Mutating an antibody against a Spo0A domain protein

Our target is the sporulation initiation factor Spo0A C-terminal domain-containing protein from Lachnospiraceae.

Target sequence: MKRTDKLLQNARFSKRYQGYHYLLLCVELASEDESRLCSLIKQIYLPIADQYQITYQDIERNIRTARDYAWQNGGKEFIEKISGGKFYEPPAVGELIEILAEYLNEDN

Starting antibody Fv, each chain numbered sequentially: VH: EVQLVQSGAEVKKPGSSVKVSCKASGGKFRYYFISWVRQAPGQGLEWMGVIDITFDTTNYAQKFQGRVTITADESTSTAYMELSSLRSEDTAVYYCARRDLFTTAGERAKYWGQGTLVTVSS VL: NFMLTQPHSVSESPGKTVTISCTRSSGSIGGYSVQWYQQRPGSAPTTVIYDNSNRASGVPDRFSGSIDSSSNSASLTISGLKTEDEADYYCQSYASNVLYGVFGGGTKLTVL

Here is the predicted structure of the unmutated complex.
Amino acid sequence: MKRTDKLLQNARFSKRYQGYHYLLLCVELASEDESRLCSLIKQIYLPIADQYQITYQDIERNIRTARDYAWQNGGKEFIEKISGGKFYEPPAVGELIEILAEYLNEDN
Amino acid sequence: EVQLVQSGAEVKKPGSSVKVSCKASGGKFRYYFISWVRQAPGQGLEWMGVIDITFDTTNYAQKFQGRVTITADESTSTAYMELSSLRSEDTAVYYCARRDLFTTAGERAKYWGQGTLVTVSS
Amino acid sequence: NFMLTQPHSVSESPGKTVTISCTRSSGSIGGYSVQWYQQRPGSAPTTVIYDNSNRASGVPDRFSGSIDSSSNSASLTISGLKTEDEADYYCQSYASNVLYGVFGGGTKLTVL
């Protein structure tokens, strides 16, 4: 938990966004079992959506809003650094989750 | 296998407080939602409140707002429910129950503790 | 705030099928997951159905759960009724704005 919070804060995510909390949980699920990324909606979004009694579309939408804020406020540089790639637009939510989860597992 | 083990029965006087514990074994306690439910003798189940342990946030049924406090201690994997200003109507069996994001695929059944009898009498 | 209304009791003979209803007073029954719990005398509740229709581990396939949006209700159906099924059954769902659970009043199932 503390490692994931620090990672999201380094990527310039803000706790003021509900999507911060959903992204944190997505990254934790993916880092615990990377095969969940092969079925993102079923293996990551739906468990969280059921826990919080919202739709999986709401999960993704809230994460997108949090991502867009982070990207505009300096998060791009950090994401490019840890992924080793260059991005002309923010990564899709599934790709964002994968990048963060892989970083978390490598820092292990 | 996850088990929820609750503290033993208590006898309390009106106006006092009770704190019931719920110790989880197995699983990843930090990602649990722990809810508390009570059942007065001969009555149905009554929802009291919930804690989201990951974010340390609580929600309480309006009936108990101001009298109930739900907390969790990650170091001991134990949740607590404290009910204050006890009345005879608070005599009930108190249950903890949990949900967990890391359950096996296709199953997210709620698991229940064994219950704790709290008797409020003069 | 909403209520879940269940019949107070139902009875049926062994081998037959019984259905226990759970009607939601406001908001859509399909908007939030419905759980069903079984409680035998002197015991803690156990989960029978979660997320509307999924059986908990170890629950026989003669137990099934369903949602009916037209009546705004959920149903627990027990086919091939056995005397061991005699128990109290509770439905449970959530309020629209918080993770606040609400239980139905409970149904006493008698197997005659």

Every structure and binding effect here is predicted by computer, and none is measured in a laboratory.

We begin with heavy-chain Arg99 to Lys, in CDR-H3. The arginine forms a salt bridge with target Asp50 and hydrogen-bonds to its backbone. Predicted affinity increases, and this mutant becomes the reference, the best design so far, on which we build. Lysine keeps the salt bridge, and its backbone bonds to target Gln51, so the slimmer cation may let the loop settle better.

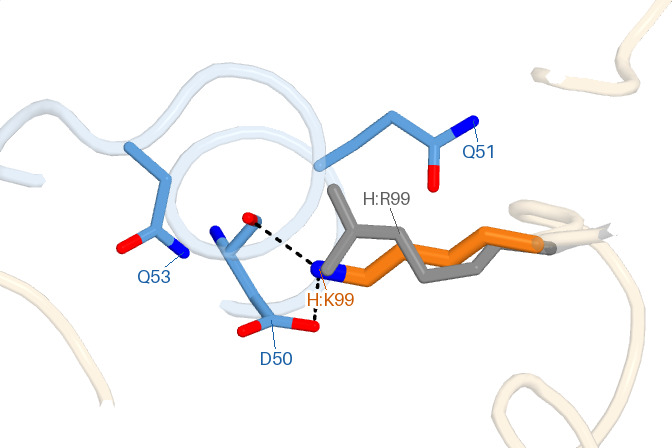
Heavy-chain Arg99 to Lys near target Asp50, Gln51 and Gln53, with the old side chain gray, the new one orange and target residues blue. Here and below, any dashes link polar atoms that lie close in one sampled model; the text follows the consensus of the predictions, so the two can differ.

In CDR-H1, we pair heavy-chain Lys28 to Arg with Arg30 to Met. Lys28 forms a salt bridge with target Glu32, and Arg30 rests against target Met1. The mutant is a poorer predicted binder, so the reference stands. Arg28 keeps the bridge, while Met30 only grazes Met1. Removing a positive charge near an acidic surface may hurt, but we cannot separate the mutations.

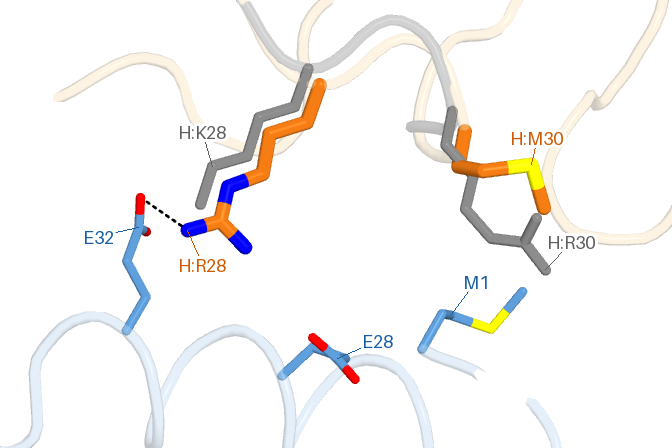
Heavy-chain Lys28 to Arg and Arg30 to Met, with target Met1, Glu28 and Glu32.

Next is heavy-chain Lys110 to Ile, at a CDR-H3 position with no lasting target contact. By the model, this mutant is more likely to bind, and we keep it. Isoleucine makes no lasting contact either, so the contacts do not explain the gain.

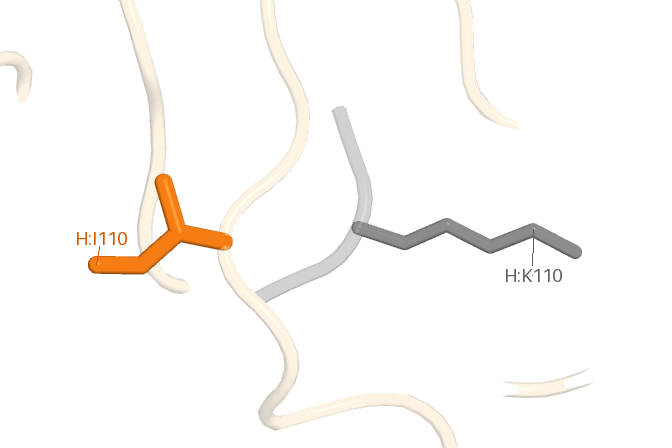
Heavy-chain Lys110 to Ile, with no target residue close enough to draw.

Heavy-chain Asp100 to Glu lengthens a CDR-H3 side chain that just brushes target Gln51. Predicted affinity decreases, and aspartate stays. Glutamate finds no stable partner. Heavy-chain Tyr31 replaces Thr54 against target Met1, and heavy-chain Phe55 loses target Leu24, suggesting that the extra length disturbs neighboring loops.

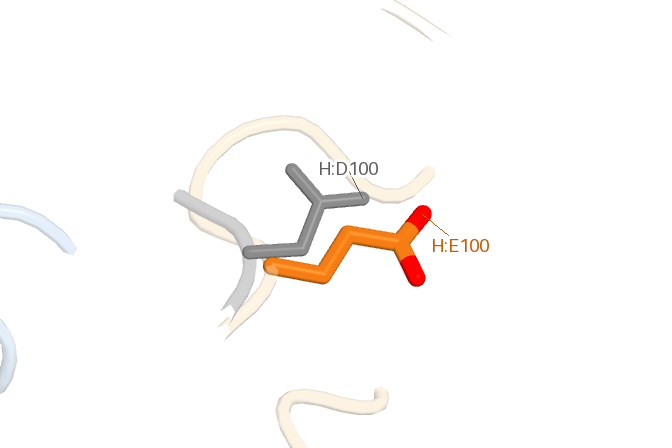
Heavy-chain Asp100 to Glu, with no target residue within drawing range.

Light-chain Ser33 to Gly takes us to CDR-L1, where serine hydrogen-bonds to target Gln53 through both backbone and side chain. Predicted affinity is about the same, and the reference is unchanged. Glycine retains the backbone bond, so the hydroxyl appears dispensable.

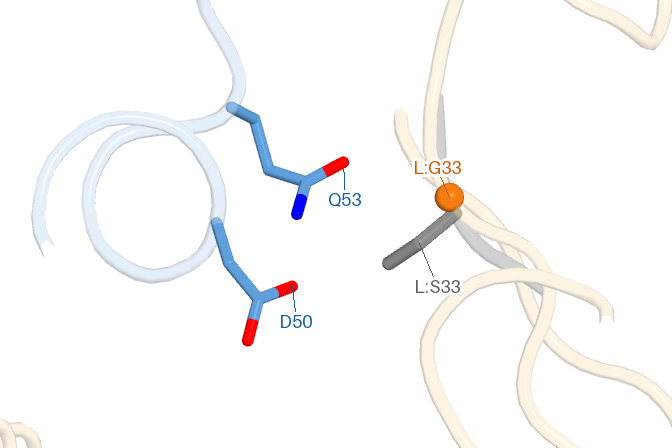
Light-chain Ser33 to Gly, with target Asp50 and Gln53.

Now we combine heavy-chain Arg30 to Lys and Thr103 to Pro. Arg30 lies against target Met1, while Thr103, in CDR-H3, has no regular partner on the target. The result is a better predicted binder, and both mutations go forward. Lys30 still meets Met1, and Pro103 lightly touches target Arg36. Proline might stiffen the loop helpfully, though either mutation could be responsible.

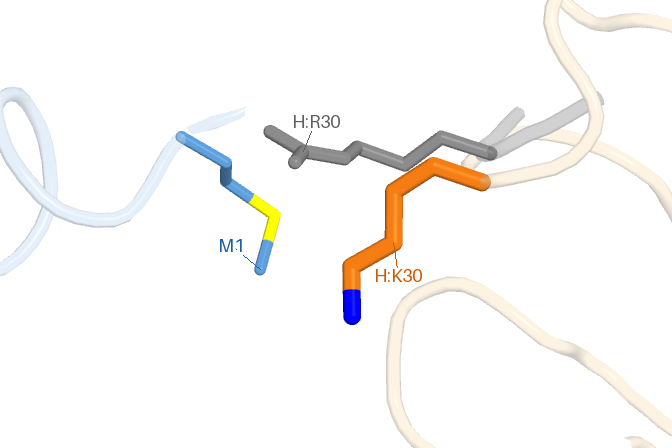
Heavy-chain Arg30 to Lys, with target Met1.

Light-chain Ser33 to Leu revisits the serine that hydrogen-bonds to target Gln53. This mutant is far less likely to bind, by the model, and is dropped. The antibody cannot be placed reliably on the target. Since glycine is tolerated here, the likely trouble is leucine's bulk.

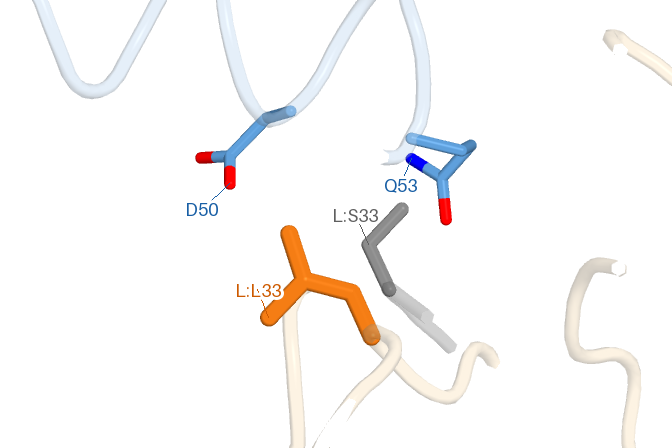
Light-chain Ser33 to Leu, with target Asp50 and Gln53.

Next door, light-chain Tyr32 to Arg replaces a ring that leans on target Gln53. Predicted affinity falls sharply, so tyrosine remains. Arginine still touches Gln53 and even bonds to its backbone, but heavy-chain Lys28, Tyr31 and Phe102 lose packing around target Glu28 and Glu32. The new bond may come at the cost of shifting the whole antibody.

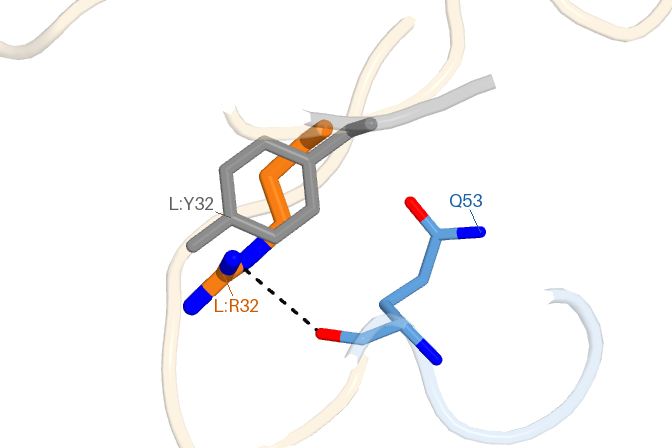
Light-chain Tyr32 to Arg, with target Gln53.

Our next mutant combines heavy-chain Phe102 to Thr with light-chain Gly31 to Ser and Asp51 to Asn. Phe102, in CDR-H3, covers target Glu28, Leu29 and Glu32. Gly31, in CDR-L1, has no stable contact, and Asp51, in CDR-L2, sits near the like charge of target Asp50. Predicted affinity increases, giving us a new reference.

Light-chain Asn51 now hydrogen-bonds to target Asp50, while light-chain Ser31 stays unengaged. Heavy-chain Thr102 only skims target Leu29 and Arg36, and the CDR-H1 contacts rearrange. Heavy-chain Lys30 leaves target Met1 for salt bridges with Glu28 and Glu32, heavy-chain Tyr31 gains target Leu29 but loses its bond to Glu28, and heavy-chain Lys28 loses packing but keeps its salt bridge. Relieved repulsion and better charge pairing are plausible reasons, but no single mutation can take the credit.

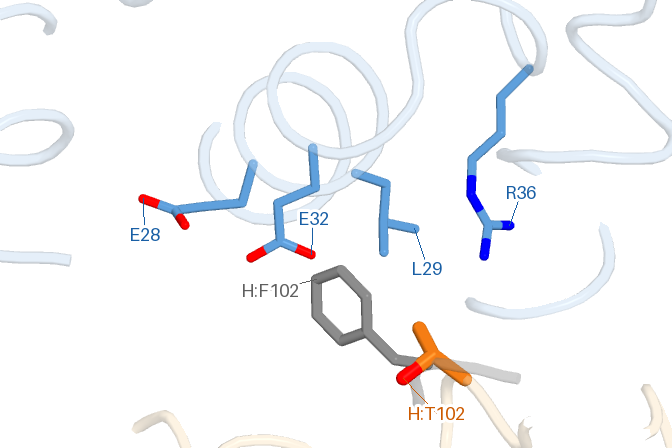
Heavy-chain Phe102 to Thr, with target Glu28, Leu29, Glu32 and Arg36.

Consider heavy-chain Tyr31 to Thr. The tyrosine lies across target Leu25, Leu29 and Glu32, and hydrogen-bonds to that glutamate. We get a poorer predicted binder and set it aside. Thr31 bonds through its backbone to target Gln51, but heavy-chain Lys30 gives up its salt bridges for target Met1, and heavy-chain Lys99 loses a bond to the backbone of target Asp50. The ring probably both covers the leucines and positions its neighbors.

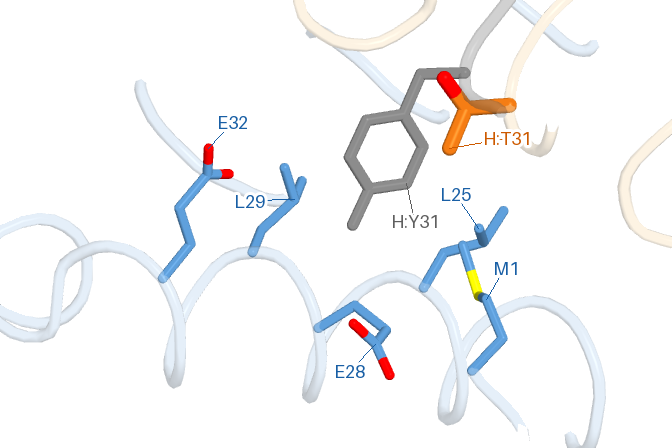
Heavy-chain Tyr31 to Thr, with target Leu25, Glu28, Leu29 and Glu32.

Heavy-chain Leu101 to Tyr alters a CDR-H3 residue nestled among target Leu29, Pro47, Ile48 and Gln51. The model makes this mutant much less likely to bind, and leucine stays. Tyrosine keeps those partners and adds target Leu25, while heavy-chain Pro103 settles against target Arg36. These contacts do not explain the loss, though the site may poorly accommodate a larger, more polar side chain.

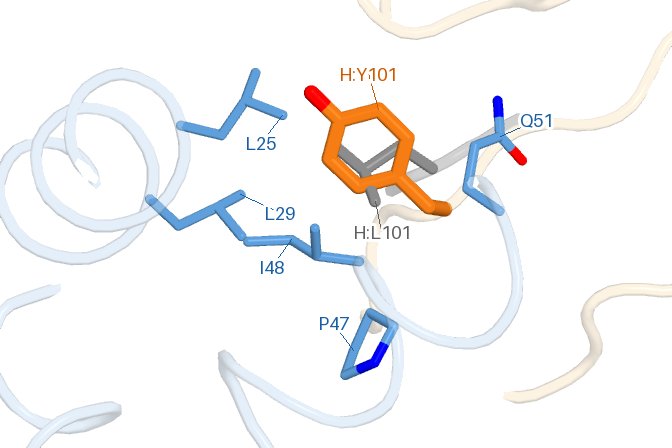
Heavy-chain Leu101 to Tyr, with target Leu25, Leu29, Pro47, Ile48 and Gln51.

We then make heavy-chain Phe33 to Trp together with light-chain Tyr32 to Arg and Tyr94 to Leu. Phe33, in CDR-H1, contacts target Gln51 and Tyr52, and both tyrosines touch target Gln53. Predicted affinity decreases, and none is kept. The replacements retain those partners, and light-chain Arg32 also reaches target Ile54 and the Tyr52 backbone. Other contacts form at target Gln51 and Gln53, but heavy-chain Asp52 and Phe55 lose packing against target Tyr52, as heavy-chain Tyr31 does against target Leu29. Those losses may outweigh the gains.

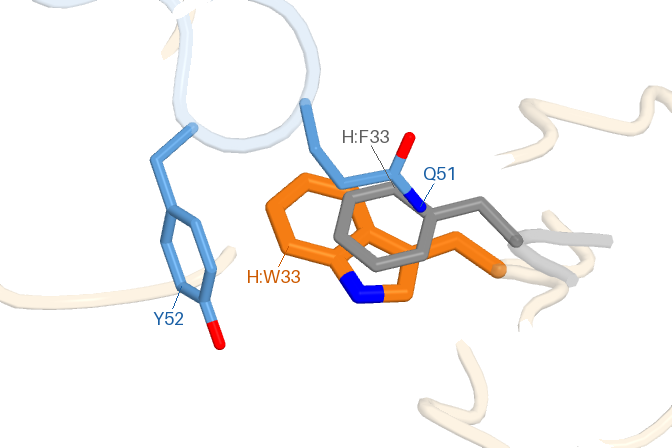
Heavy-chain Phe33 to Trp, with target Gln51 and Tyr52.

Another mutant carries heavy-chain Lys28 to His, Phe55 to Leu and Lys99 to Arg. The lysines pair with target Glu32 and Asp50, respectively, while Phe55, in CDR-H2, sits against target His21, Leu24, Leu25 and Tyr52. This is a far poorer predicted binder, and the reference holds. Both positions lose their salt bridges, and Leu55 reaches only Leu25 and Tyr52. Heavy-chain Pro103 picks up target Pro47, apparently too little to compensate.

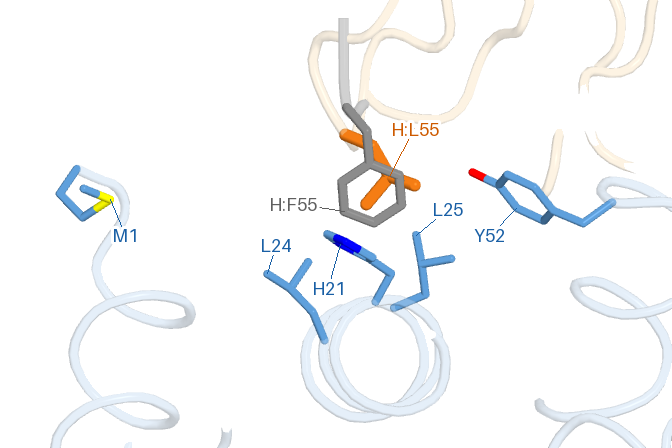
Heavy-chain Phe55 to Leu, with target His21, Leu24, Leu25 and Tyr52.

In CDR-L3, light-chain Val98 to Ala trims a residue with no persistent target contact. The mutant is about as likely to bind, by the model, and is not adopted. Ala98 takes over target Tyr52 and Gln53 from light-chain Leu99, which looks like an even exchange.

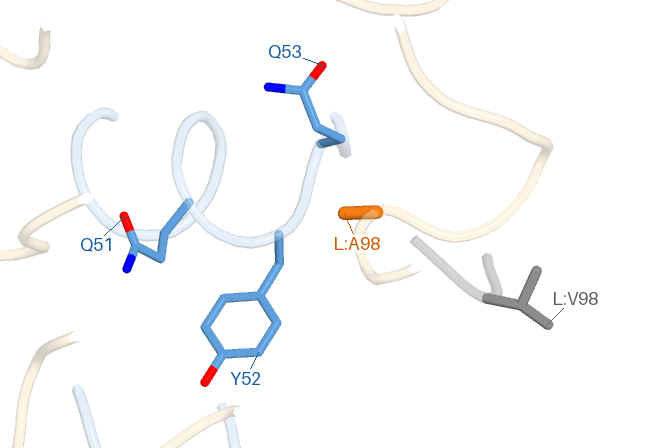
Light-chain Val98 to Ala, with the old binder laid onto the new pose beside target Gln51, Tyr52 and Gln53.

Now take heavy-chain Lys28 to Asn, Asp52 to Met and Lys99 to Asn. The lysines bridge to target Glu32 and Asp50, and Asp52, in CDR-H2, hydrogen-bonds to target Tyr52. Predicted affinity drops steeply, and we discard the mutant. No trustworthy complex emerges, plausibly because these polar anchors are removed together.

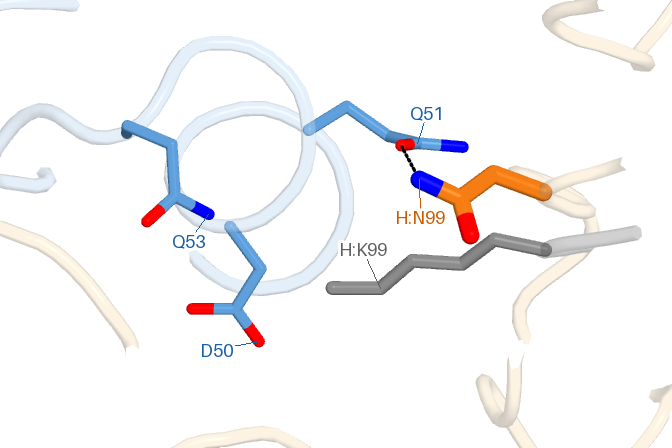
Heavy-chain Lys99 to Asn, with target Asp50, Gln51 and Gln53.

Heavy-chain Tyr31 to Leu and Thr54 to Leu come with light-chain Leu99 to Met. On the target, Tyr31 touches Leu25, Leu29 and Glu32, Thr54 touches Met1 and Leu25, and Leu99 touches Tyr52 and Gln53. By the model, binding is far less likely, so the reference stays. Without a reliable placement we have no new contacts to read, but hydrophobic character alone seems no substitute for shape.

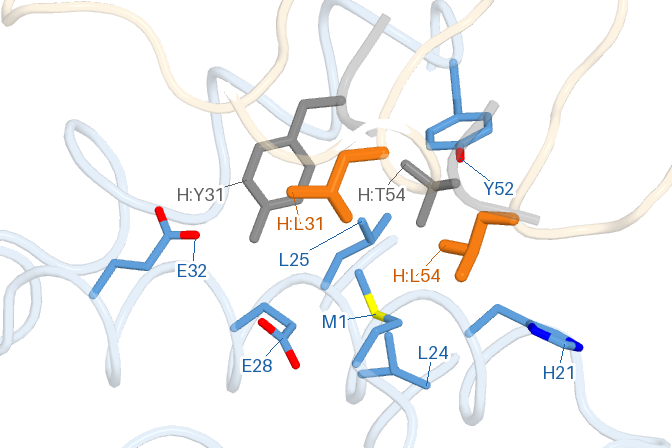
Heavy-chain Tyr31 to Leu and Thr54 to Leu, with target Met1, Leu25, Glu28 and Glu32.

Light-chain Tyr32 to Thr puts a small side chain where the ring meets target Gln53. Predicted affinity hardly moves, and we retain the reference. Threonine still contacts Gln53, suggesting that the earlier loss with arginine reflects its length or charge more than the missing ring.

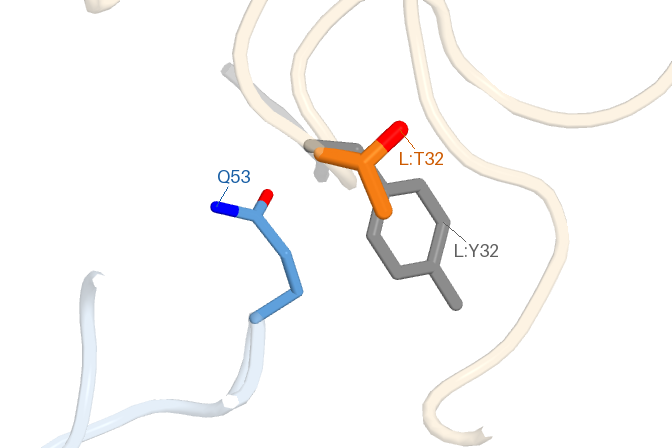
Light-chain Tyr32 to Thr, with target Gln53.

The best design therefore carries heavy-chain Arg30 to Lys, Arg99 to Lys, Phe102 to Thr, Thr103 to Pro and Lys110 to Ile, with light-chain Gly31 to Ser and Asp51 to Asn. It is a far better predicted binder than the starting antibody, and its interface is modelled with confidence.

Its sequence: VH: EVQLVQSGAEVKKPGSSVKVSCKASGGKFKYYFISWVRQAPGQGLEWMGVIDITFDTTNYAQKFQGRVTITADESTSTAYMELSSLRSEDTAVYYCARKDLTPTAGERAIYWGQGTLVTVSS VL: NFMLTQPHSVSESPGKTVTISCTRSSGSIGSYSVQWYQQRPGSAPTTVIYNNSNRASGVPDRFSGSIDSSSNSASLTISGLKTEDEADYYCQSYASNVLYGVFGGGTKLTVL

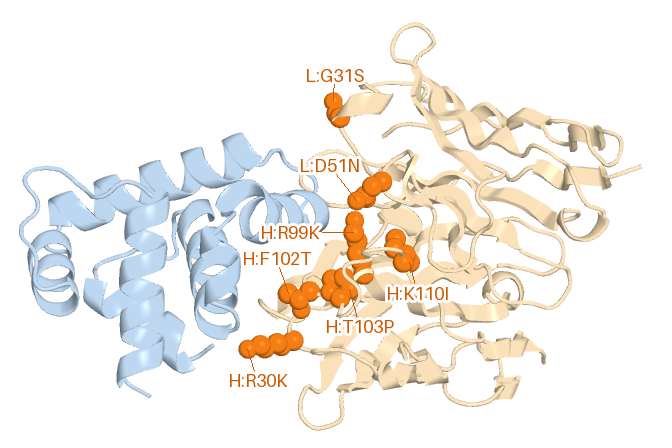
The whole final complex, with the target pale blue, the binder pale orange and side chains that differ from the start as orange spheres.

So what does this target want? The predictions favor positive charges facing its acids: heavy-chain Lys28 and Lys30 at the target's Glu28 and Glu32 patch, and heavy-chain Lys99 and Arg108 at target Asp50, with lysine preferred to arginine at 99. Beside target Asp50, the favored design has a neutral hydrogen-bonding partner, light-chain Asn51, though that mutation is never tested alone.

They also favor well-fitted packing: aromatic heavy-chain Tyr31 and Phe55 over the target's leucines, and a moderately sized aliphatic side chain, heavy-chain Leu101, against target Pro47 and Ile48. Heavy-chain Phe33 and Asp52 hold target Tyr52, while light-chain Tyr94, Leu99 and a small residue at 33 meet target Gln53. The predictions argue against bulk at light-chain 33, arginine at light-chain 32, tyrosine at heavy-chain 101, glutamate at heavy-chain 100, shrinking heavy-chain Tyr31, and stripping away several polar anchors at once.